Mutating a helical minibinder against a MarR family regulator

The starting design was a 70-residue minibinder, modelled with two of its helices and their connecting loop lying against a DNA-binding MarR family transcriptional regulator from Actinomycetes. All structures and binding effects described here were computed estimates that only experiments could confirm.

Target sequence: MGSVADALVHISRLVDRVFADVAREQGLTPQQVHLLCLVDTGAIGMKELAEALDLEKSSLTGLVDRVARRGLITRIPDDHDRRACRVTVTDEGARVSAICHREIIRRLEALADHMADADKETLAKLAAQLSDEPDAVAAPVHTGRIHTGQK

Starting design: MSLEEQRKELEIELKGGFGTILYIYLSNGGKNKKIAEKFKKMFKEKVKKEVPEELKPLVDEYHEIYLKML

Folding the sequences together gives this model.
Amino acid sequence: MGSVADALVHISRLVDRVFADVAREQGLTPQQVHLLCLVDTGAIGMKELAEALDLEKSSLTGLVDRVARRGLITRIPDDHDRRACRVTVTDEGARVSAICHREIIRRLEALADHMADADKETLAKLAAQLSDEPDAVAAPVHTGRIHTGQK
Amino acid sequence: MSLEEQRKELEIELKGGFGTILYIYLSNGGKNKKIAEKFKKMFKEKVKKEVPEELKPLVDEYHEIYLKML
């Protein structure tokens, strides 16, 4: 396993576990929390939700129905396309969403509580430099020292 | 609540909201960057409506930070 690739997989698993644990404690699946948190940003159409969650229409419909049955979201008509609906958060859904966001951040931060502050700062800075776009981050070039042709 | 305390609470809310949107995008294969950007913008606008004028620049700052992470 490459050291950078191994680290990224490890971090991904840690983050996945935080989200899964928070969801379970609210009686929700991880995918249901994903839906709730997206809808909490504002009322949104089914097409956008399907794209964001990478779901087929029928799978999204079932997911929306289950979360709506919990009283966390509801469908409303789309004023601009009567063949479509929008999904909006309820007051209870907004409350649950806020709990999820706060707990997720608290637990993600706690993953590094054993680390020195300087190391946490370095981790955050280096993570911010990761990108899937060319030239998204200008990294310093060390003259006479760096032999970093890898990436 | 003092303005400094409001700022600290707002930063937690911004990290939670933007961070969750980023996580969902990545968890679903990172296929549709435009839809992730739309949700981040919607979240920004929601939060800006609810904070004092003095804190609105902080919301914009975090939005820019999380745009660079796409």

On the binder's first helix, T20, Y23 and I24 rested on a largely nonpolar surface formed by target V15, F19, H34, C37, L38 and H101, and Y23 donated or accepted a hydrogen bond with target D16. In the loop, binder K31 paired with target D54. The second helix set I35, F39, M42 and F43 against the stretch from target L38 to A52, flanked by salt bridges from binder K38 and K46 to target E48 and D40. Each mutant was built on the running best, initially this design, and compared with it.

The first mutant was I35->R, on the second helix, where the isoleucine had packed against target E48 and A52. Predicted affinity decreased. The arginine kept those contacts and formed salt bridges with target E48 and E51, but binder K38 and M42 lost touch with target I44, and binder F39 with target T41. The new charge pairs, probably exposed to water, seemed not to repay the looser packing along the helix.

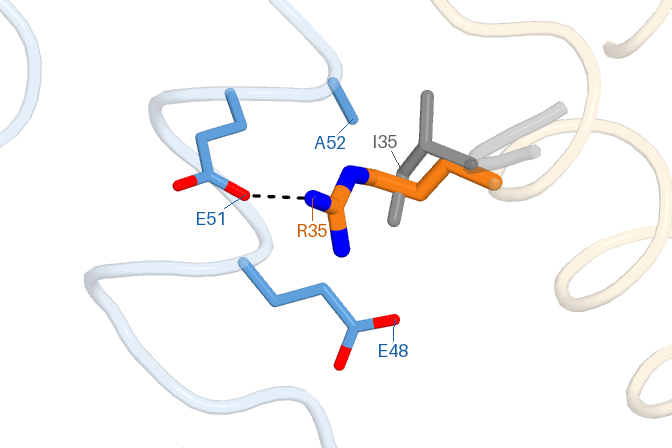
I35->R beside target E48, E51 and A52, with the old side chain in gray, the new one in orange and target residues in blue. These views use one predicted model apiece and draw its polar contacts as dashes; a bond that most other predictions lack is treated as absent in the text.

F39->V changed a residue one turn further along, whose ring had nestled among target L38, T41, I44, L49 and A52. This mutant was expected to be a weaker binder. Valine reached only target L38 and T41, and binder K38 also slipped off target I44. The short side chain probably left much of a hydrophobic hollow empty.

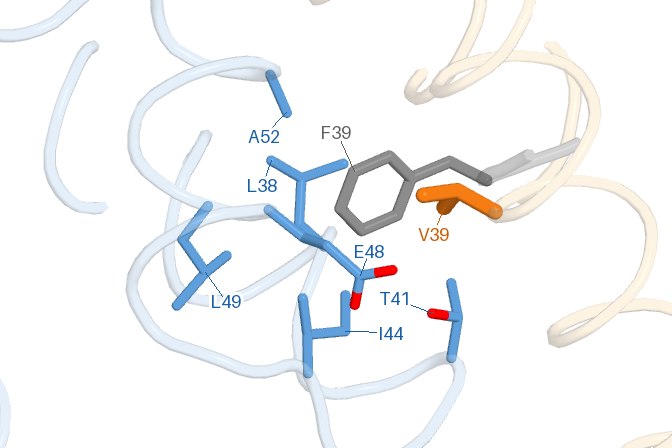
F39->V among target L38, T41, I44, E48, L49 and A52.

On the first helix, E9->F replaced a glutamate that had formed a salt bridge with target R102. The mutant scored level with the running best and was not kept. The phenylalanine packed against the same arginine, so either one interaction stood in for the other or neither contributed much.

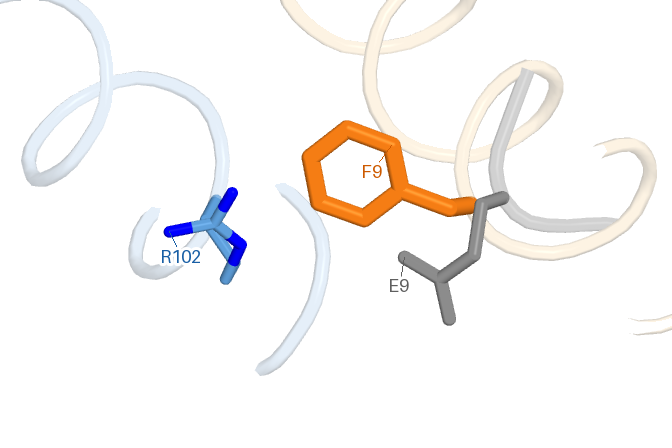
E9->F next to target R102.

Next came F43->I, at a second-helix position where the ring had leaned on target T41. The mutation was computed to be unfavorable. Isoleucine still touched that threonine, and binder I21 and I35 even gained contacts with target L38 and E51, respectively. The contacts did not explain the loss, though a flat ring may have covered this surface better than a branched chain.

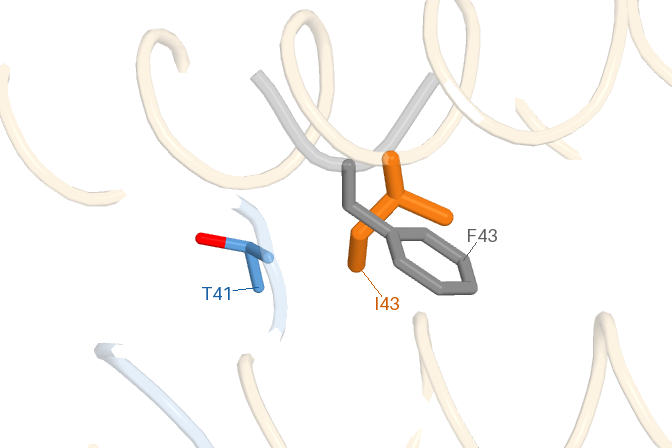
F43->I next to target T41.

I12->E/M42->T altered both helices. Binder I12 had only grazed target R102 and I105, while M42 had lain across target T41, G42 and I44. The mutant scored far below the running best. No reliable bound arrangement emerged, so there were no new contacts to read. Both mutations swapped a hydrophobic side chain for a polar one, and either could have been responsible.

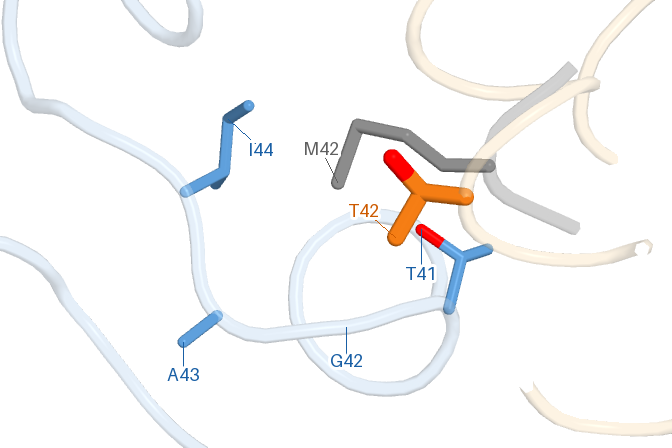
M42->T, part of the double mutant, beside target T41, G42, A43 and I44.

I24->A trimmed a first-helix side chain that had packed against target H34 and L38. It was expected to reduce affinity. Alanine retained only the histidine contact, while binder I35 lost target E48 and binder K38 lost target I44. The isoleucine's bulk probably both covered the target leucine and helped seat the second helix. The starting design remained the running best.

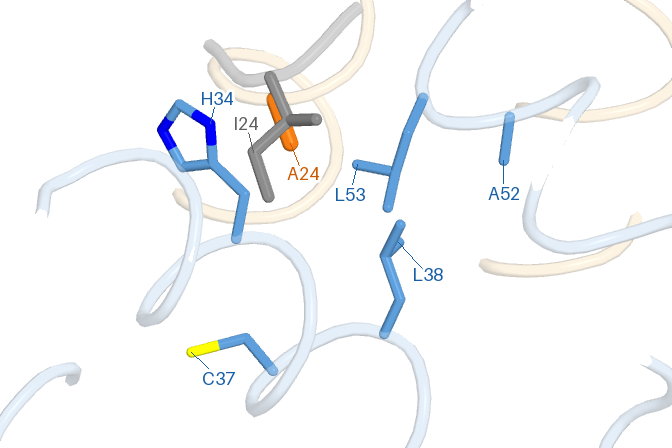
I24->A near target H34, C37, L38, A52 and L53.

K15->R exchanged one positive residue for another on the first helix, where the lysine had rested on target I105. Predicted affinity increased, and R15 was carried forward. Arginine packed on the same isoleucine, and the only other change was the loss of a salt bridge between binder K33 and target E133. These contacts left the gain unexplained, although the acidic target E109 lay within the neighborhood of the longer side chain.

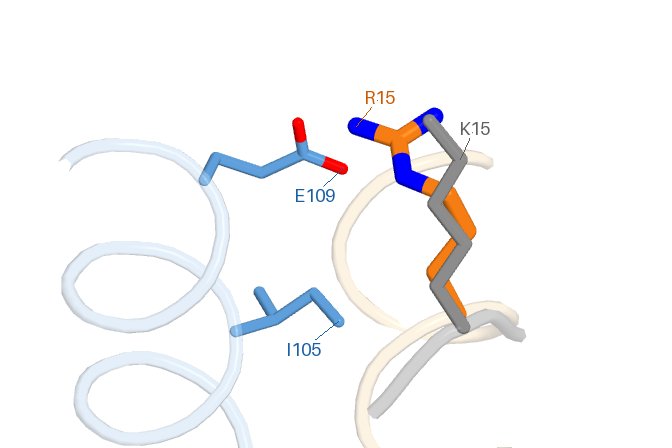
K15->R near target I105 and E109.

In R15->F/F39->Y, the first mutation removed the arginine lying on target I105, and the second added a hydroxyl to the ring packed against target L38, T41, I44 and A52. The pair was computed to be strongly unfavorable. The binder could no longer be placed on the target with confidence. Forcing a hydroxyl into a nonpolar hollow was a plausible cause, but its effect could not be separated from the loss of the arginine.

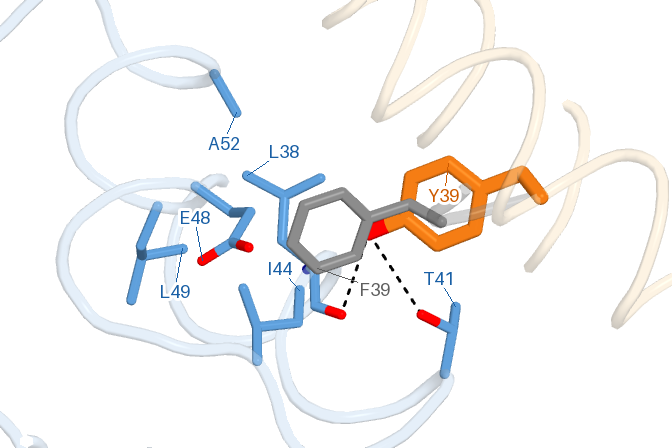
F39->Y, part of the double mutant, among target L38, T41, I44, E48, L49 and A52.

A36->Y put a large side chain on the second helix, where alanine had made no lasting contact with the target. The mutant was expected to be a stronger binder and became the running best. Tyrosine packed against target L38 and A52 and hydrogen-bonded to the backbone of A52. It apparently filled unused space beside binder F39, with the ring covering nonpolar surface and the hydroxyl finding a polar partner.

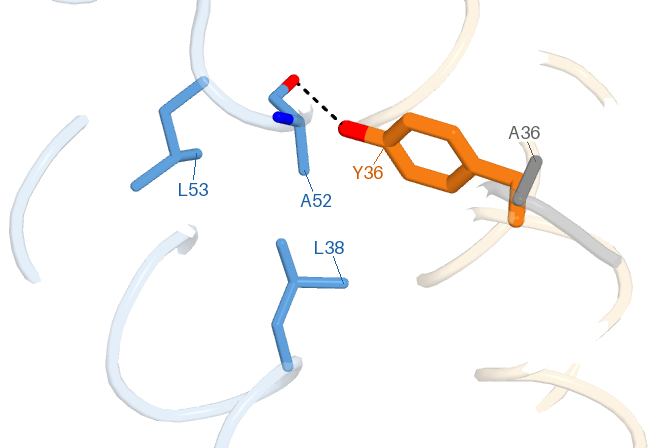
A36->Y beside target L38, A52 and L53.

Q6->K changed an early residue of the first helix that had stayed clear of the target. Predicted affinity was essentially unchanged, and the mutation was not retained. Lysine found no steady partner either. Binder R15 gained a salt bridge with target E109 while binder E9 lost its own with target R102, an exchange that seemed to matter little overall.

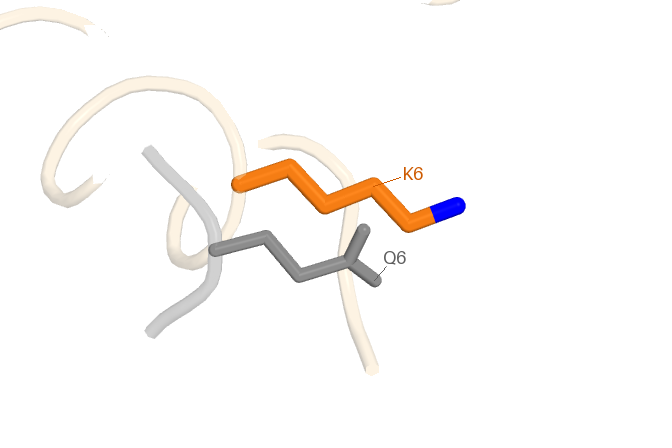
Q6->K, with no target residue close enough to be drawn.

E9->Q/F39->E neutralized the glutamate paired with target R102 and put a charge in place of the ring that now contacted target L38, I44 and A52. Predicted affinity decreased sharply. Q9 made no steady contact, while E39 touched target L38 and hydrogen-bonded to target T41 but no longer reached I44 or A52. New contacts from binder R15, N28 and N32 did not compensate. Since position 9 had already tolerated losing its charge, a carboxylate in the hydrophobic hollow was the likelier cause, though this mutant did not isolate it.

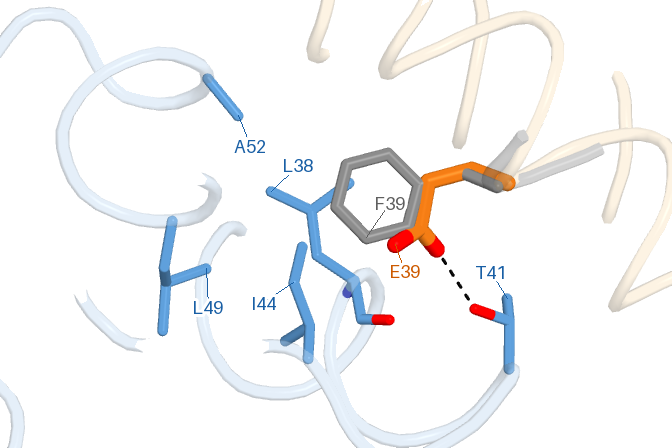
F39->E, part of the double mutant, among target L38, T41, I44, L49 and A52.

F39->S replaced that same ring, packed on target L38, I44 and A52, with a small polar group. The mutant scored below the running best. Serine touched only target T41, and gains elsewhere, between binder R15 and target E109 and between binder N32 and target E51, fell short of offsetting this. Together with the valine result, this suggested that the hollow needed a large nonpolar occupant.

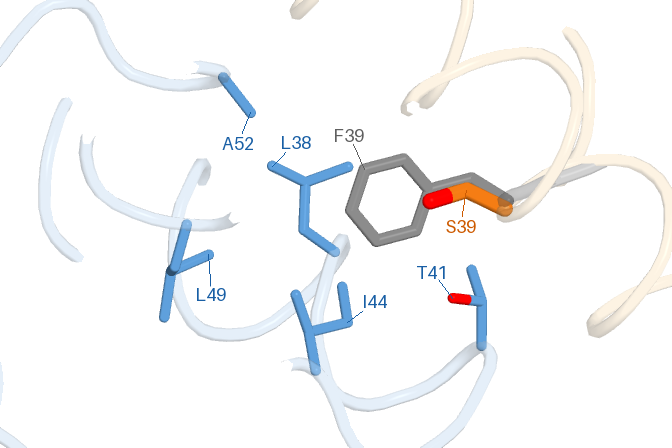
F39->S among target L38, T41, I44, L49 and A52.

M42->V shortened the second-helix residue that had been lying over target T41 and G42. It was expected to reduce affinity greatly. Valine scarcely reached either residue, and binder R15 lost its packing on target I105. Methionine's long, flexible chain probably spanned a gap that a short one could not, and branching close to the backbone also suits a helix poorly. Threonine shares valine's shape, so the same problem may have affected I12->E/M42->T.

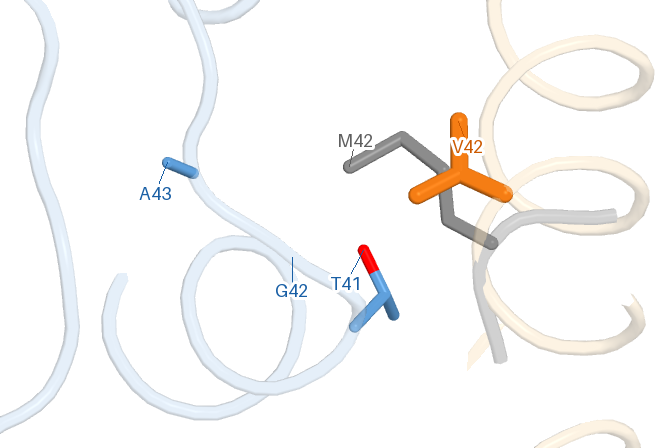
M42->V beside target T41, G42 and A43.

E9->W/R15->K removed the glutamate paired with target R102 and restored lysine where arginine had packed on target I105. The mutant scored about even with the running best and was set aside. Tryptophan made no steady contact, lysine kept the packing on target I105, and binder N28 gained a hydrogen bond to target H34. Arginine's earlier advantage may therefore have depended on its surroundings, or the two mutations may have offset each other.

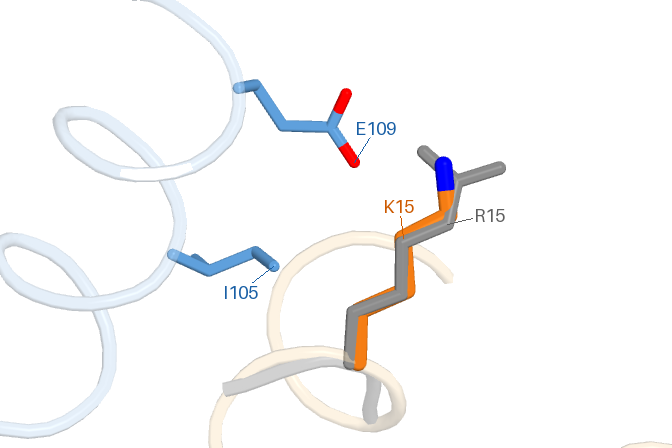
R15->K, part of the double mutant, near target I105 and E109.

G19->L/F43->Y added a side chain at a first-helix glycine with no steady target contact, and a hydroxyl to the ring resting on target T41. The pair was expected to enhance affinity, and both mutations were carried forward. Binder L19 lightly brushed target F19, I105 and L108, binder Y43 stayed on target T41, and binder R15 gained the salt bridge with target E109. Leucine may have steadied the helix and added some nonpolar cover, while tyrosine preserved the ring that isoleucine had lacked. Neither was tested alone, so the credit could not be divided.

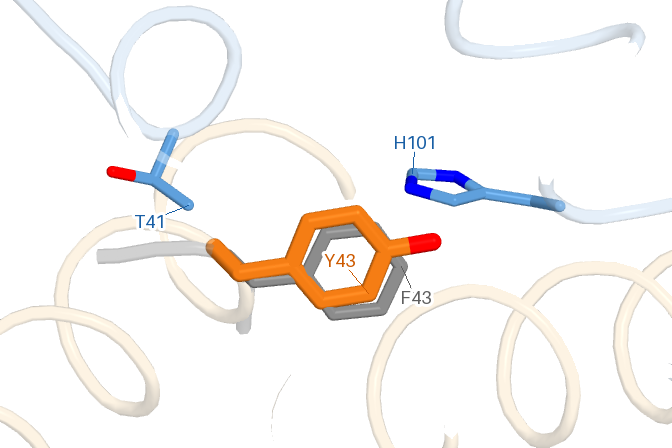
F43->Y, part of the double mutant, near target T41 and H101.

S2->T altered the loop at the binder's N terminus, where serine had no lasting target contact. The mutation was computed to be neutral and was not adopted. Threonine also stayed away from the target, which probably explained the lack of effect.

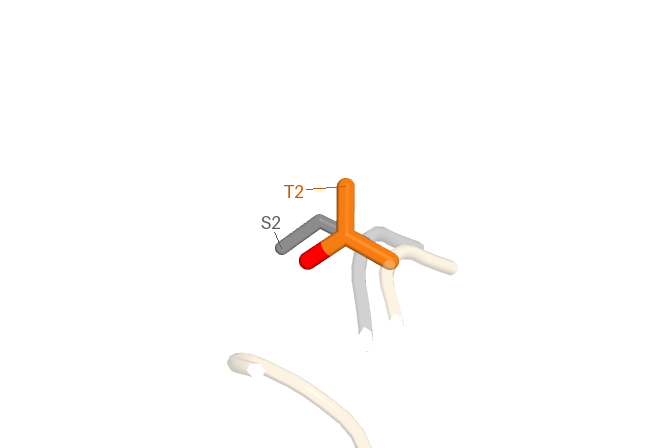
S2->T, with no target residue near enough to be drawn.

The best design overall was thus K15->R/G19->L/A36->Y/F43->Y. It scored far above the starting design, and its interface was predicted with confidence. In its model, binder E9 paired with target R106 instead of R102.

Final design: MSLEEQRKELEIELRGGFLTILYIYLSNGGKNKKIYEKFKKMYKEKVKKEVPEELKPLVDEYHEIYLKML

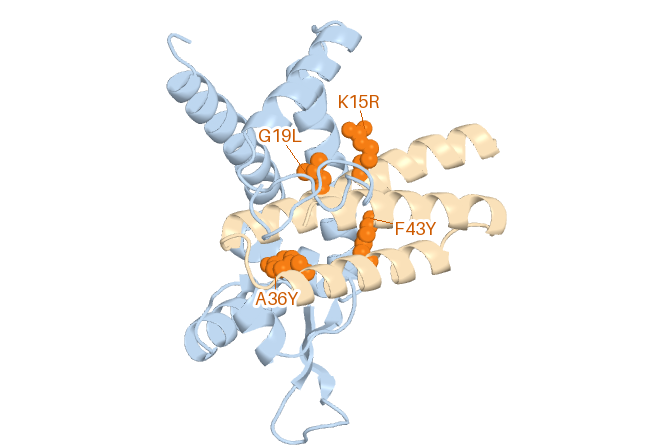
The whole final complex, with the target in pale blue, the binder in pale orange and the side chains that differ from the start as orange spheres.

For this target, the predictions favored well-fitted bulk around target L38, T41, I44 and A52. That meant binder phenylalanine at 39, long and flexible methionine at 42, an aromatic ring at 43, a hydrophobic side chain larger than alanine at 24, and tyrosine at 36 to combine packing with a backbone hydrogen bond. A long positive residue at binder position 15 suited target I105 and E109, and leucine at 19 was favored in company with tyrosine at 43. Binder T20, Y23, K31, K38 and K46 also held contacts in the final design but were never varied, whereas positions 2, 6 and 9 appeared tolerant. The predictions argued against shrinking binder residues 24, 39 or 42, putting polar groups at 39, or trading the isoleucine at 35 for arginine, even with new salt bridges on offer.